# Side-chain replacements in an antibody Fv against Metlim_0128

The target is the UPF0235 protein Metlim_0128 from Methanomicrobiaceae.

Target sequence: MNLEDAVFKSGTGITITLDVSPGSKKTQFPSGYNEWRKAILCRISAPPVDGKANKEIERAVSDFFSIPKRNVSIISGQTSSLKRVLIEGIEPDRAVELLKSSINK

Starting Fv, numbered sequentially along each chain: VH: EVQLVQSGAEVKKPGSSVKVSCKASGGAFRVFEISWVRQAPGQGLEWMGGILPVIEEINYAQKFQGRVTITADESTSTAYMELSSLRSEDTAVYYCARPNDEDYNTMIWGQGTLVTVSS VL: NFMLTQPHSVSESPGKTVTISCTRSSGSIDSDSLYWYQQRPGSAPTTVIYRGTERVSGVPDRFSGSIDSSSNSASLTISGLKTEDEADYYCQSEEVLEDISVFGGGTKLTVL

Computed backbone of the complex, before any changes:
Amino acid sequence: MNLEDAVFKSGTGITITLDVSPGSKKTQFPSGYNEWRKAILCRISAPPVDGKANKEIERAVSDFFSIPKRNVSIISGQTSSLKRVLIEGIEPDRAVELLKSSINK
Amino acid sequence: EVQLVQSGAEVKKPGSSVKVSCKASGGAFRVFEISWVRQAPGQGLEWMGGILPVIEEINYAQKFQGRVTITADESTSTAYMELSSLRSEDTAVYYCARPNDEDYNTMIWGQGTLVTVSS
Amino acid sequence: NFMLTQPHSVSESPGKTVTISCTRSSGSIDSDSLYWYQQRPGSAPTTVIYRGTERVSGVPDRFSGSIDSSSNSASLTISGLKTEDEADYYCQSEEVLEDISVFGGGTKLTVL
């Protein structure tokens, strides 16, 4: 599992690659890792293709990293299950550490 | 509501350059990709490239690599497209476009800028 | 690195049905990133279908989109044709991770 392949230094923070699955009763981030797509798994209740879903994702990511919601933005793949998310105010190594700890438990 | 307003029509000579502006108002600028699409008279739509201002990520269509420069200025919420070494085949309407803030399922388009290249 | 091929033109009578194809040259067609646009003369394009099959709000239900993975193609179907449907139609596909886009060559629909 090479989580580093889904986490990139960008500006004052990072971008992460998400693979979003709908139909969960509870939002879950992270929910695993897809080696093939090099993407962190995220489960949400809404379909991953509208603004409501995108807000649900941004909130879940914000809560997980303890980063203000205004510093979390979906920057590509807004209508796709595969998304890029910008998180300002965190370093790549710290983000990978948190993600590995959550996924491996 | 987001609106994209482009600079006015231009007439250019072969070999010169043109720089078209696209000013966004009424919504967020820095986190949305601004795309440039052109359309020659009687022809189809042609994607030229785009910019994501927040991380200054720029992508160009291979056909325009080396001739097109896309930039953005967050302080004025304005994107720019500059096309150099103009030829008569570059006569077209140039559009900027970006995702709609509210549903992302549609695009907001600028009004288009006619660039005429003639000798 | 791929192309989207559309018929150059299609025509049909009012009240009839027309189908416009969009065939991807390489790689699998992906509904998540597939759009259809309508463009009338002198105007910017407008989105009519997103995610290959979903109508934009306000688009009449006689417009429908479909994907056929066996032929690696998308289709826009317009039933109950009206004269106001006469326009140019484009498919578009995006590559999310590369942030590039490809338009089909466009199809001129004439309603006779």
């Amino acid at each position: 599992m090479n989580l580093e392949d889904a986490v990139f230094k960008s500006g004052t923070g990072i971008t992460i690659t998400l693979d979003v699955s709908p139909g969960s009763k509870k939002t879950q981030f992270p929910s695993g890792y897809n080696e093939w797509r090099k993407a962190i798994l995220c489960r949400i209740s809404a379909p991953p293709v509208d603004g409501k879903a995108n807000k649900e994702i941004e909130r879940a990511v914000s809560d997980f990293f303890s980063i203000p919601k205004r510093n979390v933005s979906i920057i590509s793949g807004q209508t796709s299950s595969l998304k890029r998310v910008l998180i300002e105010g965190i370093e790549p190594d710290r983000a990978v550490e948190l993600l590995k700890s959550s996924i491996n438990k | 509501e987001v609106q994209l307003v482009q600079s006015g029509a231009e007439v250019k000579k072969p070999g010169s350059s043109v720089k078209v502006s696209c000013k966004a108002s009424g919504g967020a600028f820095r986190v949305f990709e601004i795309s440039w699409v052109r359309q020659a008279p009687g022809q189809g739509l042609e994607w030229m490239g785009g910019i994501l201002p927040v991380i200054e990520e720029i992508n160009y269509a291979q056909k325009f690599q080396g001739r097109v420069t896309i930039t953005a200025d967050e302080s004025t919420s304005t994107a720019y497209m500059e096309l150099s070494s103009l030829r008569s085949e570059d006569t077209a309407v140039y559009y900027c476009a970006r995702p709609n803030d509210e549903d992302y399922n549609t695009m907001i388009w600028g009004q288009g800028t006619l660039v005429t290249v003639s000798s | 690195n791929f192309m989207l091929t559309q018929p150059h033109s299609v025509s049909e009578s009012p009240g009839k049905t027309v189908t416009i194809s969009c065939t991807r040259s390489s790689g699998s067609i992906d509904s998540d990133s597939l759009y259809w646009y309508q463009q009338r003369p002198g105007s910017a394009p407008t989105t009519v279908i997103y995610r290959g099959t979903e109508r934009v709000s306000g688009v009449p239900d006689r417009f429908s989109g479909s994907i056929d993975s066996s032929s690696n193609s998308a289709s826009l179907t317009i039933s109950g044709l009206k004269t106001e449907d006469e326009a140019d139609y484009y498919c578009q596909s995006e590559e999310v991770l590369e942030d590039i886009s490809v338009f089909g060559g466009g199809t001129k629909l004439t309603v006779l």

All structures and outcomes here come from computational prediction rather than laboratory measurement.

## Heavy-chain E102->Y

What happens when tyrosine replaces this CDR-H3 glutamate?

The candidate ranks lower than the start, which remains the working design. E102 only grazes target G51, and with tyrosine the complex cannot be placed reliably, so the contacts leave the loss unexplained.

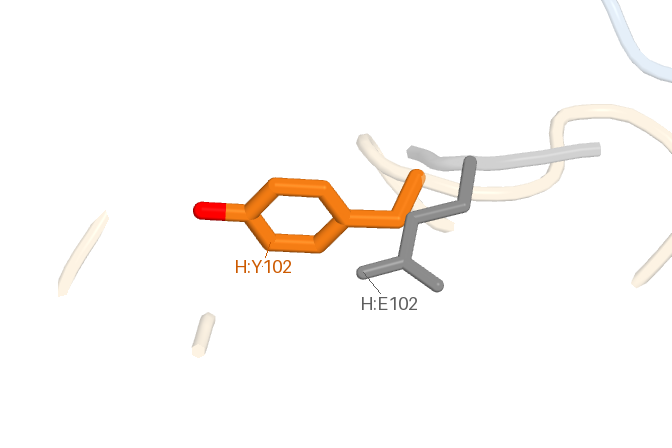
Heavy-chain E102->Y, old side chain gray and new orange, with no target residue (blue in these close-ups) near enough to draw. Only one of the repeated predictions is pictured each time, with dashes for its possible hydrogen bonds; the text goes by what most predictions agree on, which may be fewer bonds.

## Heavy-chain P99->L

How does leucine compare with proline in CDR-H3?

Computed binding goes up, and L99 enters the working design. P99 has no lasting target contact, whereas leucine rests against target loop residue Q78, plausibly through its longer reach. Heavy-chain I55 also gains contact with target L86.

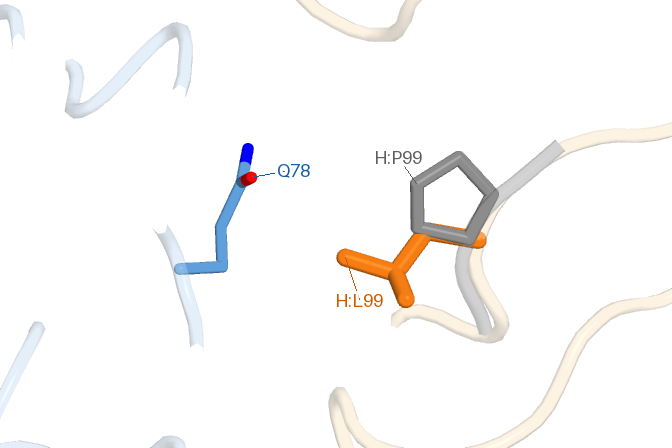
Heavy-chain P99->L with target Q78.

## Heavy-chain I55->S

What does a small polar residue do at this CDR-H2 position?

The calculation strongly disfavors it, so I55 stays. Isoleucine lies against L86 on a target strand, while serine yields no dependable binding geometry. Losing nonpolar cover for that leucine is a likely cause.

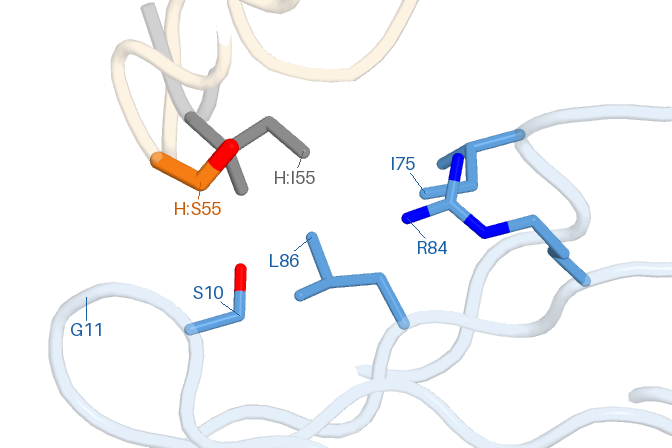
Heavy-chain I55->S with target S10, I75, R84 and L86.

## Heavy-chain L52->I

Does moving a side-chain branch matter in CDR-H2?

The candidate ranks better and becomes the working design. Leucine sits against target I75, while isoleucine only brushes I75 and R84. The gains appear elsewhere: heavy-chain V31 meets target I75, and light-chain D99 and the V96 backbone hydrogen-bond to target S76. The new shape may let neighboring loops settle closer.

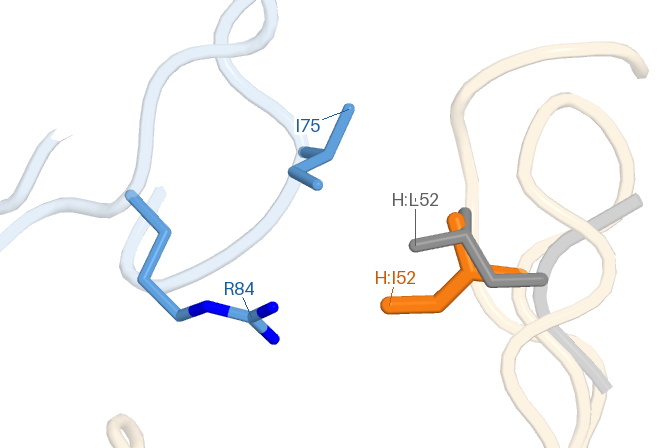
Heavy-chain L52->I with target I75 and R84.

## Heavy-chain Y104->H

What follows from a smaller, more polar ring in CDR-H3?

The ranking hardly moves, and Y104 stays. Tyrosine lies against target D50, G51, N54 and Q78. Histidine gives up D50 but hydrogen-bonds to N54, while the contacts gained elsewhere with I52 disappear. These changes may offset each other.

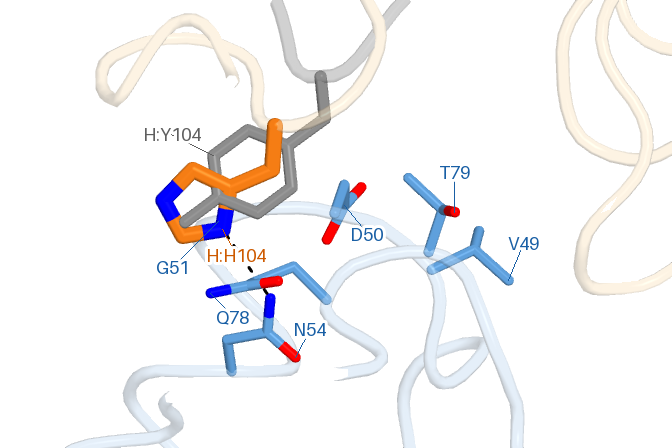
Heavy-chain Y104->H with target D50, G51, N54 and Q78.

## Heavy-chain I52->E

How does a negative charge fare near target R84?

Computed binding drops sharply, and I52 is kept. Its light contact with target I75 and R84 gives way to an uncertain complex. Despite the nearby arginine, a carboxylate is probably costly to bury beside nonpolar I75.

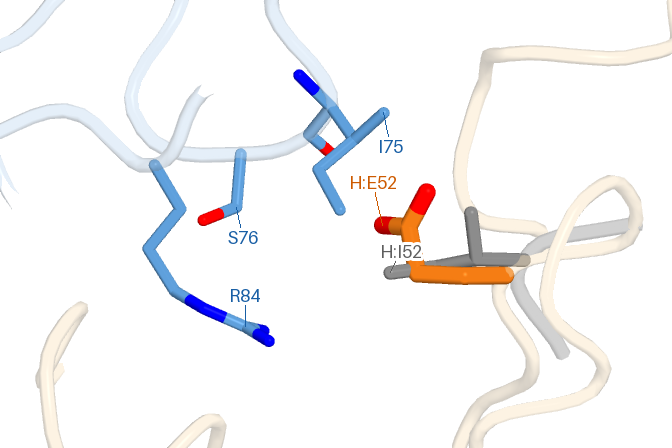
Heavy-chain I52->E with target I75, S76 and R84.

## Heavy-chain I52->Y and V54->N

What if CDR-H2 takes an aromatic ring and an amide together?

The pair ranks far worse and is dropped. In the working design, I52 skims target I75 and R84, and V54 covers target L86; the candidate has no reliable placement. Crowding at 52 or polarity at 54 could be responsible, but neither is tested alone.

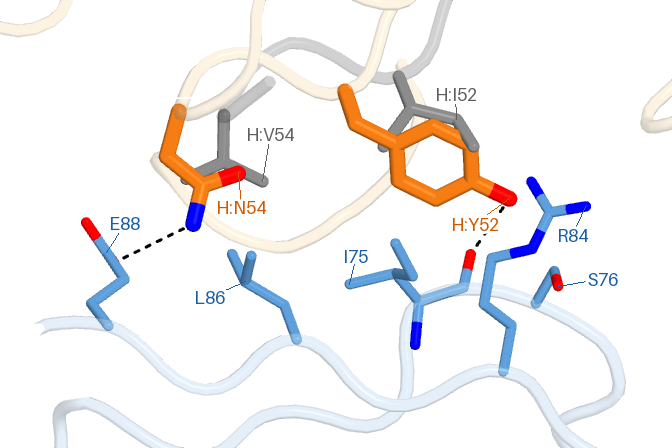
Heavy-chain I52->Y and V54->N with target I75, R84, L86 and E88.

## Heavy-chain V31->T and L99->P

What comes of threonine in CDR-H1 combined with a return to proline in CDR-H3?

Computed binding is about level, so V31 and L99 remain. Threonine keeps valine's contact with target S73 but loses I75, and proline only grazes target Q78. Heavy-chain Y104 leaves target D50 and light-chain V96 loses its hydrogen bond to target S76, while heavy-chain I55 reaches target S10. Leucine's earlier advantage may therefore depend on its surroundings.

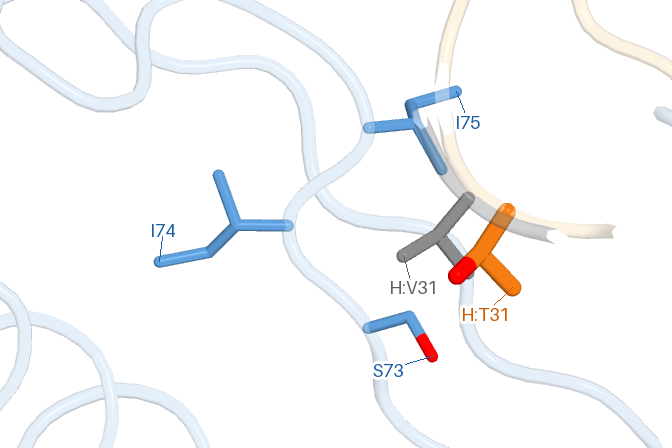
Heavy-chain V31->T with target S73, I74 and I75.

## Heavy-chain E102->I

Does exchanging this CDR-H3 charge for a branched hydrocarbon change anything?

The candidate ranks about the same, and E102 stays. Neither residue holds a steady target contact, which suggests that the charge contributes little.

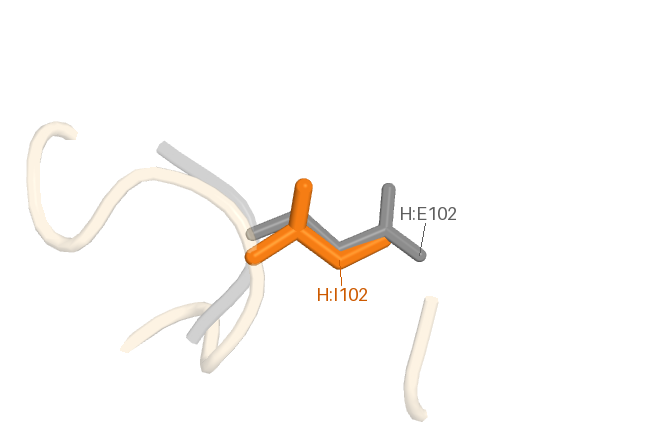
Heavy-chain E102->I, with no target residue close enough to show.

## Light-chain D32->Q

How does a longer, neutral side chain perform in CDR-L1?

The calculation shows no clear preference, so D32 remains. Aspartate rests on target S80, whereas glutamine hydrogen-bonds to S80 and S81, including the S81 backbone. Heavy-chain I55 gains target I75, but light-chain R51 loses its hydrogen bond to the target T79 backbone. The new bonds may largely replace ones made with water.

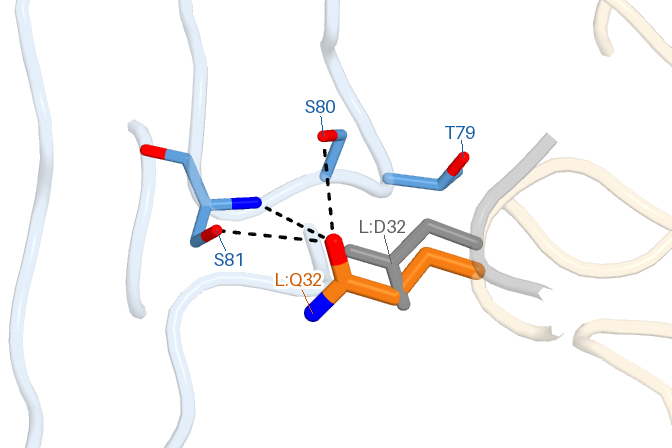
Light-chain D32->Q with target T79, S80 and S81.

## Heavy-chain A28->N and N105->A

What results from adding an amide to CDR-H1 and removing one from CDR-H3?

The pair ranks higher, and both replacements are carried forward. Neither position steadily touches the target before or after, although heavy-chain I55 now meets target I75. The benefit seems indirect and cannot be assigned to either replacement.

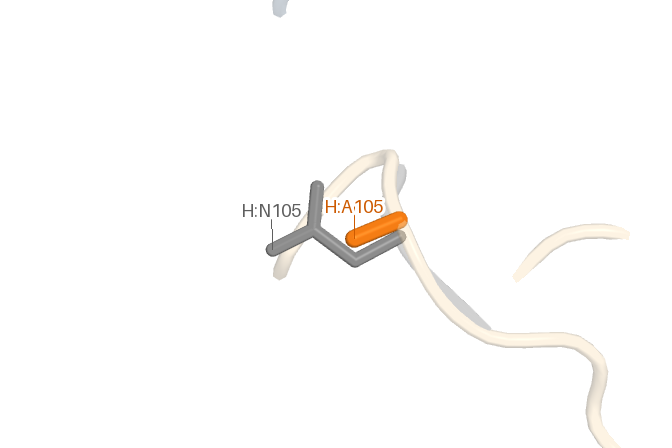
Heavy-chain N105->A, with no target residue within drawing range.

## Heavy-chain I55->Y

How does an aromatic ring fare against the target strands?

Computed binding goes down, and I55 stays. Isoleucine spans target I75 and L86. Tyrosine contacts T15, I75 and R84 and hydrogen-bonds to R84, but gives up L86. Together with the serine result, this suggests that a compact nonpolar fit on L86 matters more than added contacts.

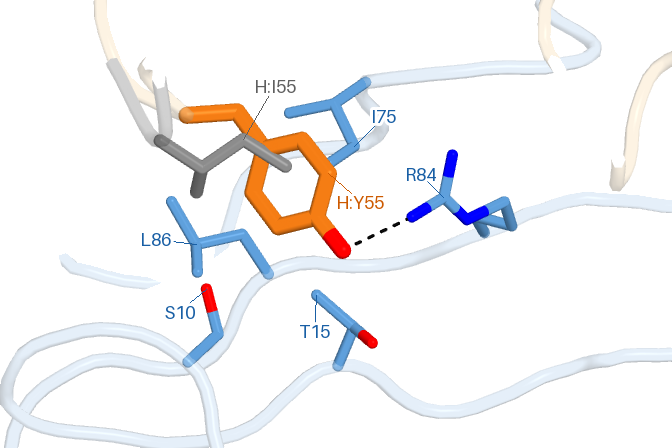
Heavy-chain I55->Y with target T15, I75, R84 and L86.

## Heavy-chain I52->M

What does an unbranched nonpolar side chain do here?

The calculation disfavors it, leaving I52 in place. Both residues lie against target I75, so the contacts do not explain the difference. Methionine's flexibility may make it costlier to hold still.

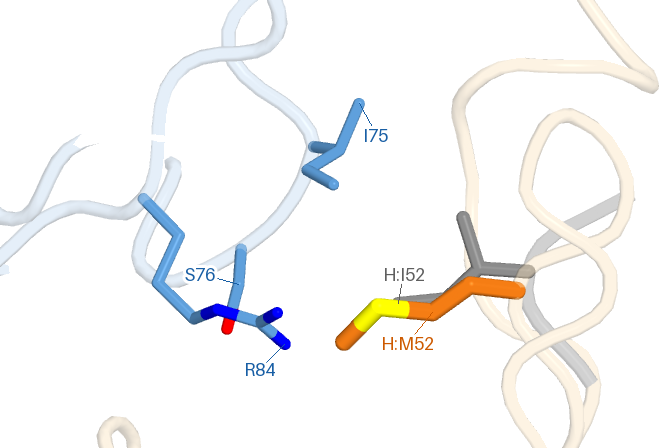
Heavy-chain I52->M with target I75, S76 and R84.

## Heavy-chain V31->T

What does this CDR-H1 threonine do on its own?

Computed binding is essentially unchanged, and V31 is retained. Both side chains contact target S73 and I75, although heavy-chain I52 loses its contact with I75 in the candidate. Their shared branched shape probably suffices here.

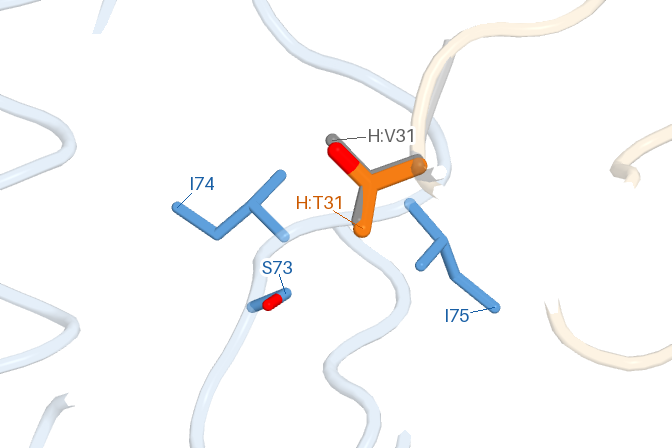
Heavy-chain V31->T with target S73, I74 and I75.

## Heavy-chain F32->V

What happens when valine takes the place of this CDR-H1 ring?

The candidate ranks worse, so F32 stays. Phenylalanine leans on target Q78, which valine seems too short to reach. Heavy-chain L99 shifts from target T79 to Q78, heavy-chain Y104 loses T79, and heavy-chain I55 loses target I75. The ring may also help position its neighbors.

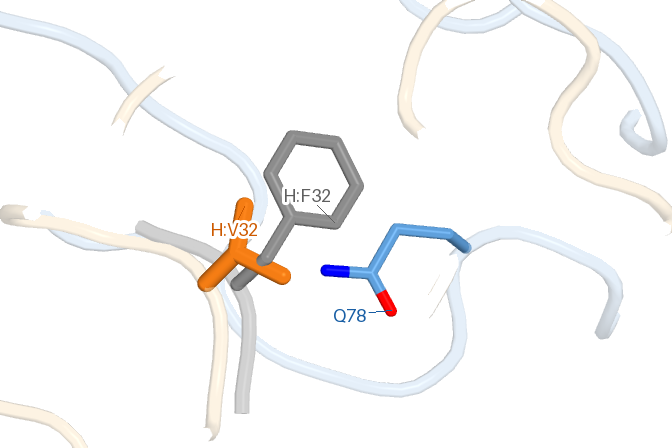
Heavy-chain F32->V with target Q78.

## Heavy-chain E33->A and light-chain D99->T

What is the effect of removing acidic groups from CDR-H1 and CDR-L3?

The calculation favors the pair, and both join the working design. Heavy-chain position 33 has no steady target contact either way. Light-chain D99 hydrogen-bonds to target S76 and forms a salt bridge with R84; threonine instead hydrogen-bonds to R84, while light-chain V96 gains target L82. Burying less charge may help, but the share of each replacement is unknown.

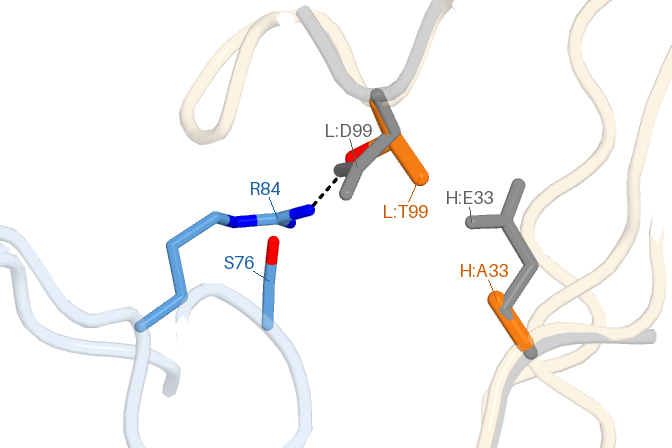
Light-chain D99->T and heavy-chain E33->A with target S76 and R84.

## The combined replacements

The best design ranks far higher than the start. It carries heavy-chain A28->N, E33->A, L52->I, P99->L and N105->A, plus light-chain D99->T.

Final Fv: VH: EVQLVQSGAEVKKPGSSVKVSCKASGGNFRVFAISWVRQAPGQGLEWMGGIIPVIEEINYAQKFQGRVTITADESTSTAYMELSSLRSEDTAVYYCARLNDEDYATMIWGQGTLVTVSS VL: NFMLTQPHSVSESPGKTVTISCTRSSGSIDSDSLYWYQQRPGSAPTTVIYRGTERVSGVPDRFSGSIDSSSNSASLTISGLKTEDEADYYCQSEEVLETISVFGGGTKLTVL

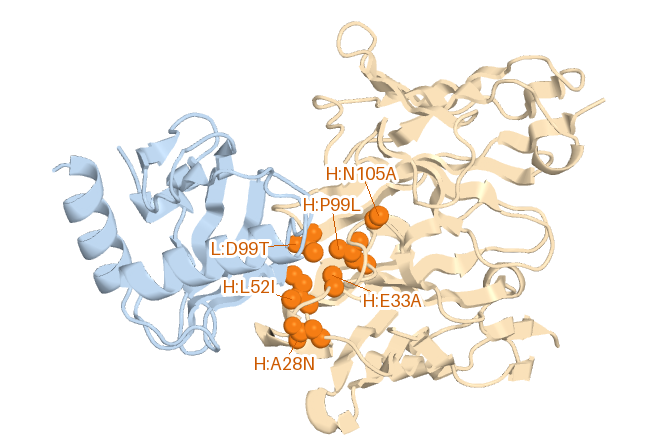
The final complex, target pale blue and binder pale orange, with side chains that differ from the start as orange spheres.

The predictions favor branched, nonpolar side chains over target strand residues I75 and L86, supplied by heavy-chain I52, V54 and I55. Nearby, heavy-chain position 31 accepts valine or threonine. Along the target loop at Q78 and T79, they favor the ring of heavy-chain F32 over valine and accept tyrosine or histidine at heavy-chain 104. Leucine at heavy-chain 99 has a less consistent advantage.

Around this center, heavy-chain R30 and E57 form modelled salt bridges with target E88 and R84, respectively. Light-chain V96 and L97 cover target L82, and light-chain Y35 and R51 meet target T79; none of these side chains is varied. Hydrogen-bonding residues suit light-chain 32, beside target S81, and light-chain 99, where a salt bridge to target R84 appears dispensable.

The predictions argue against serine or tyrosine at heavy-chain 55, glutamate or methionine at 52, and tyrosine at 52 combined with asparagine at 54. Extra hydrogen bonds alone do not reliably raise computed binding, so the nonpolar fit on target I75 and L86 is the first thing to preserve.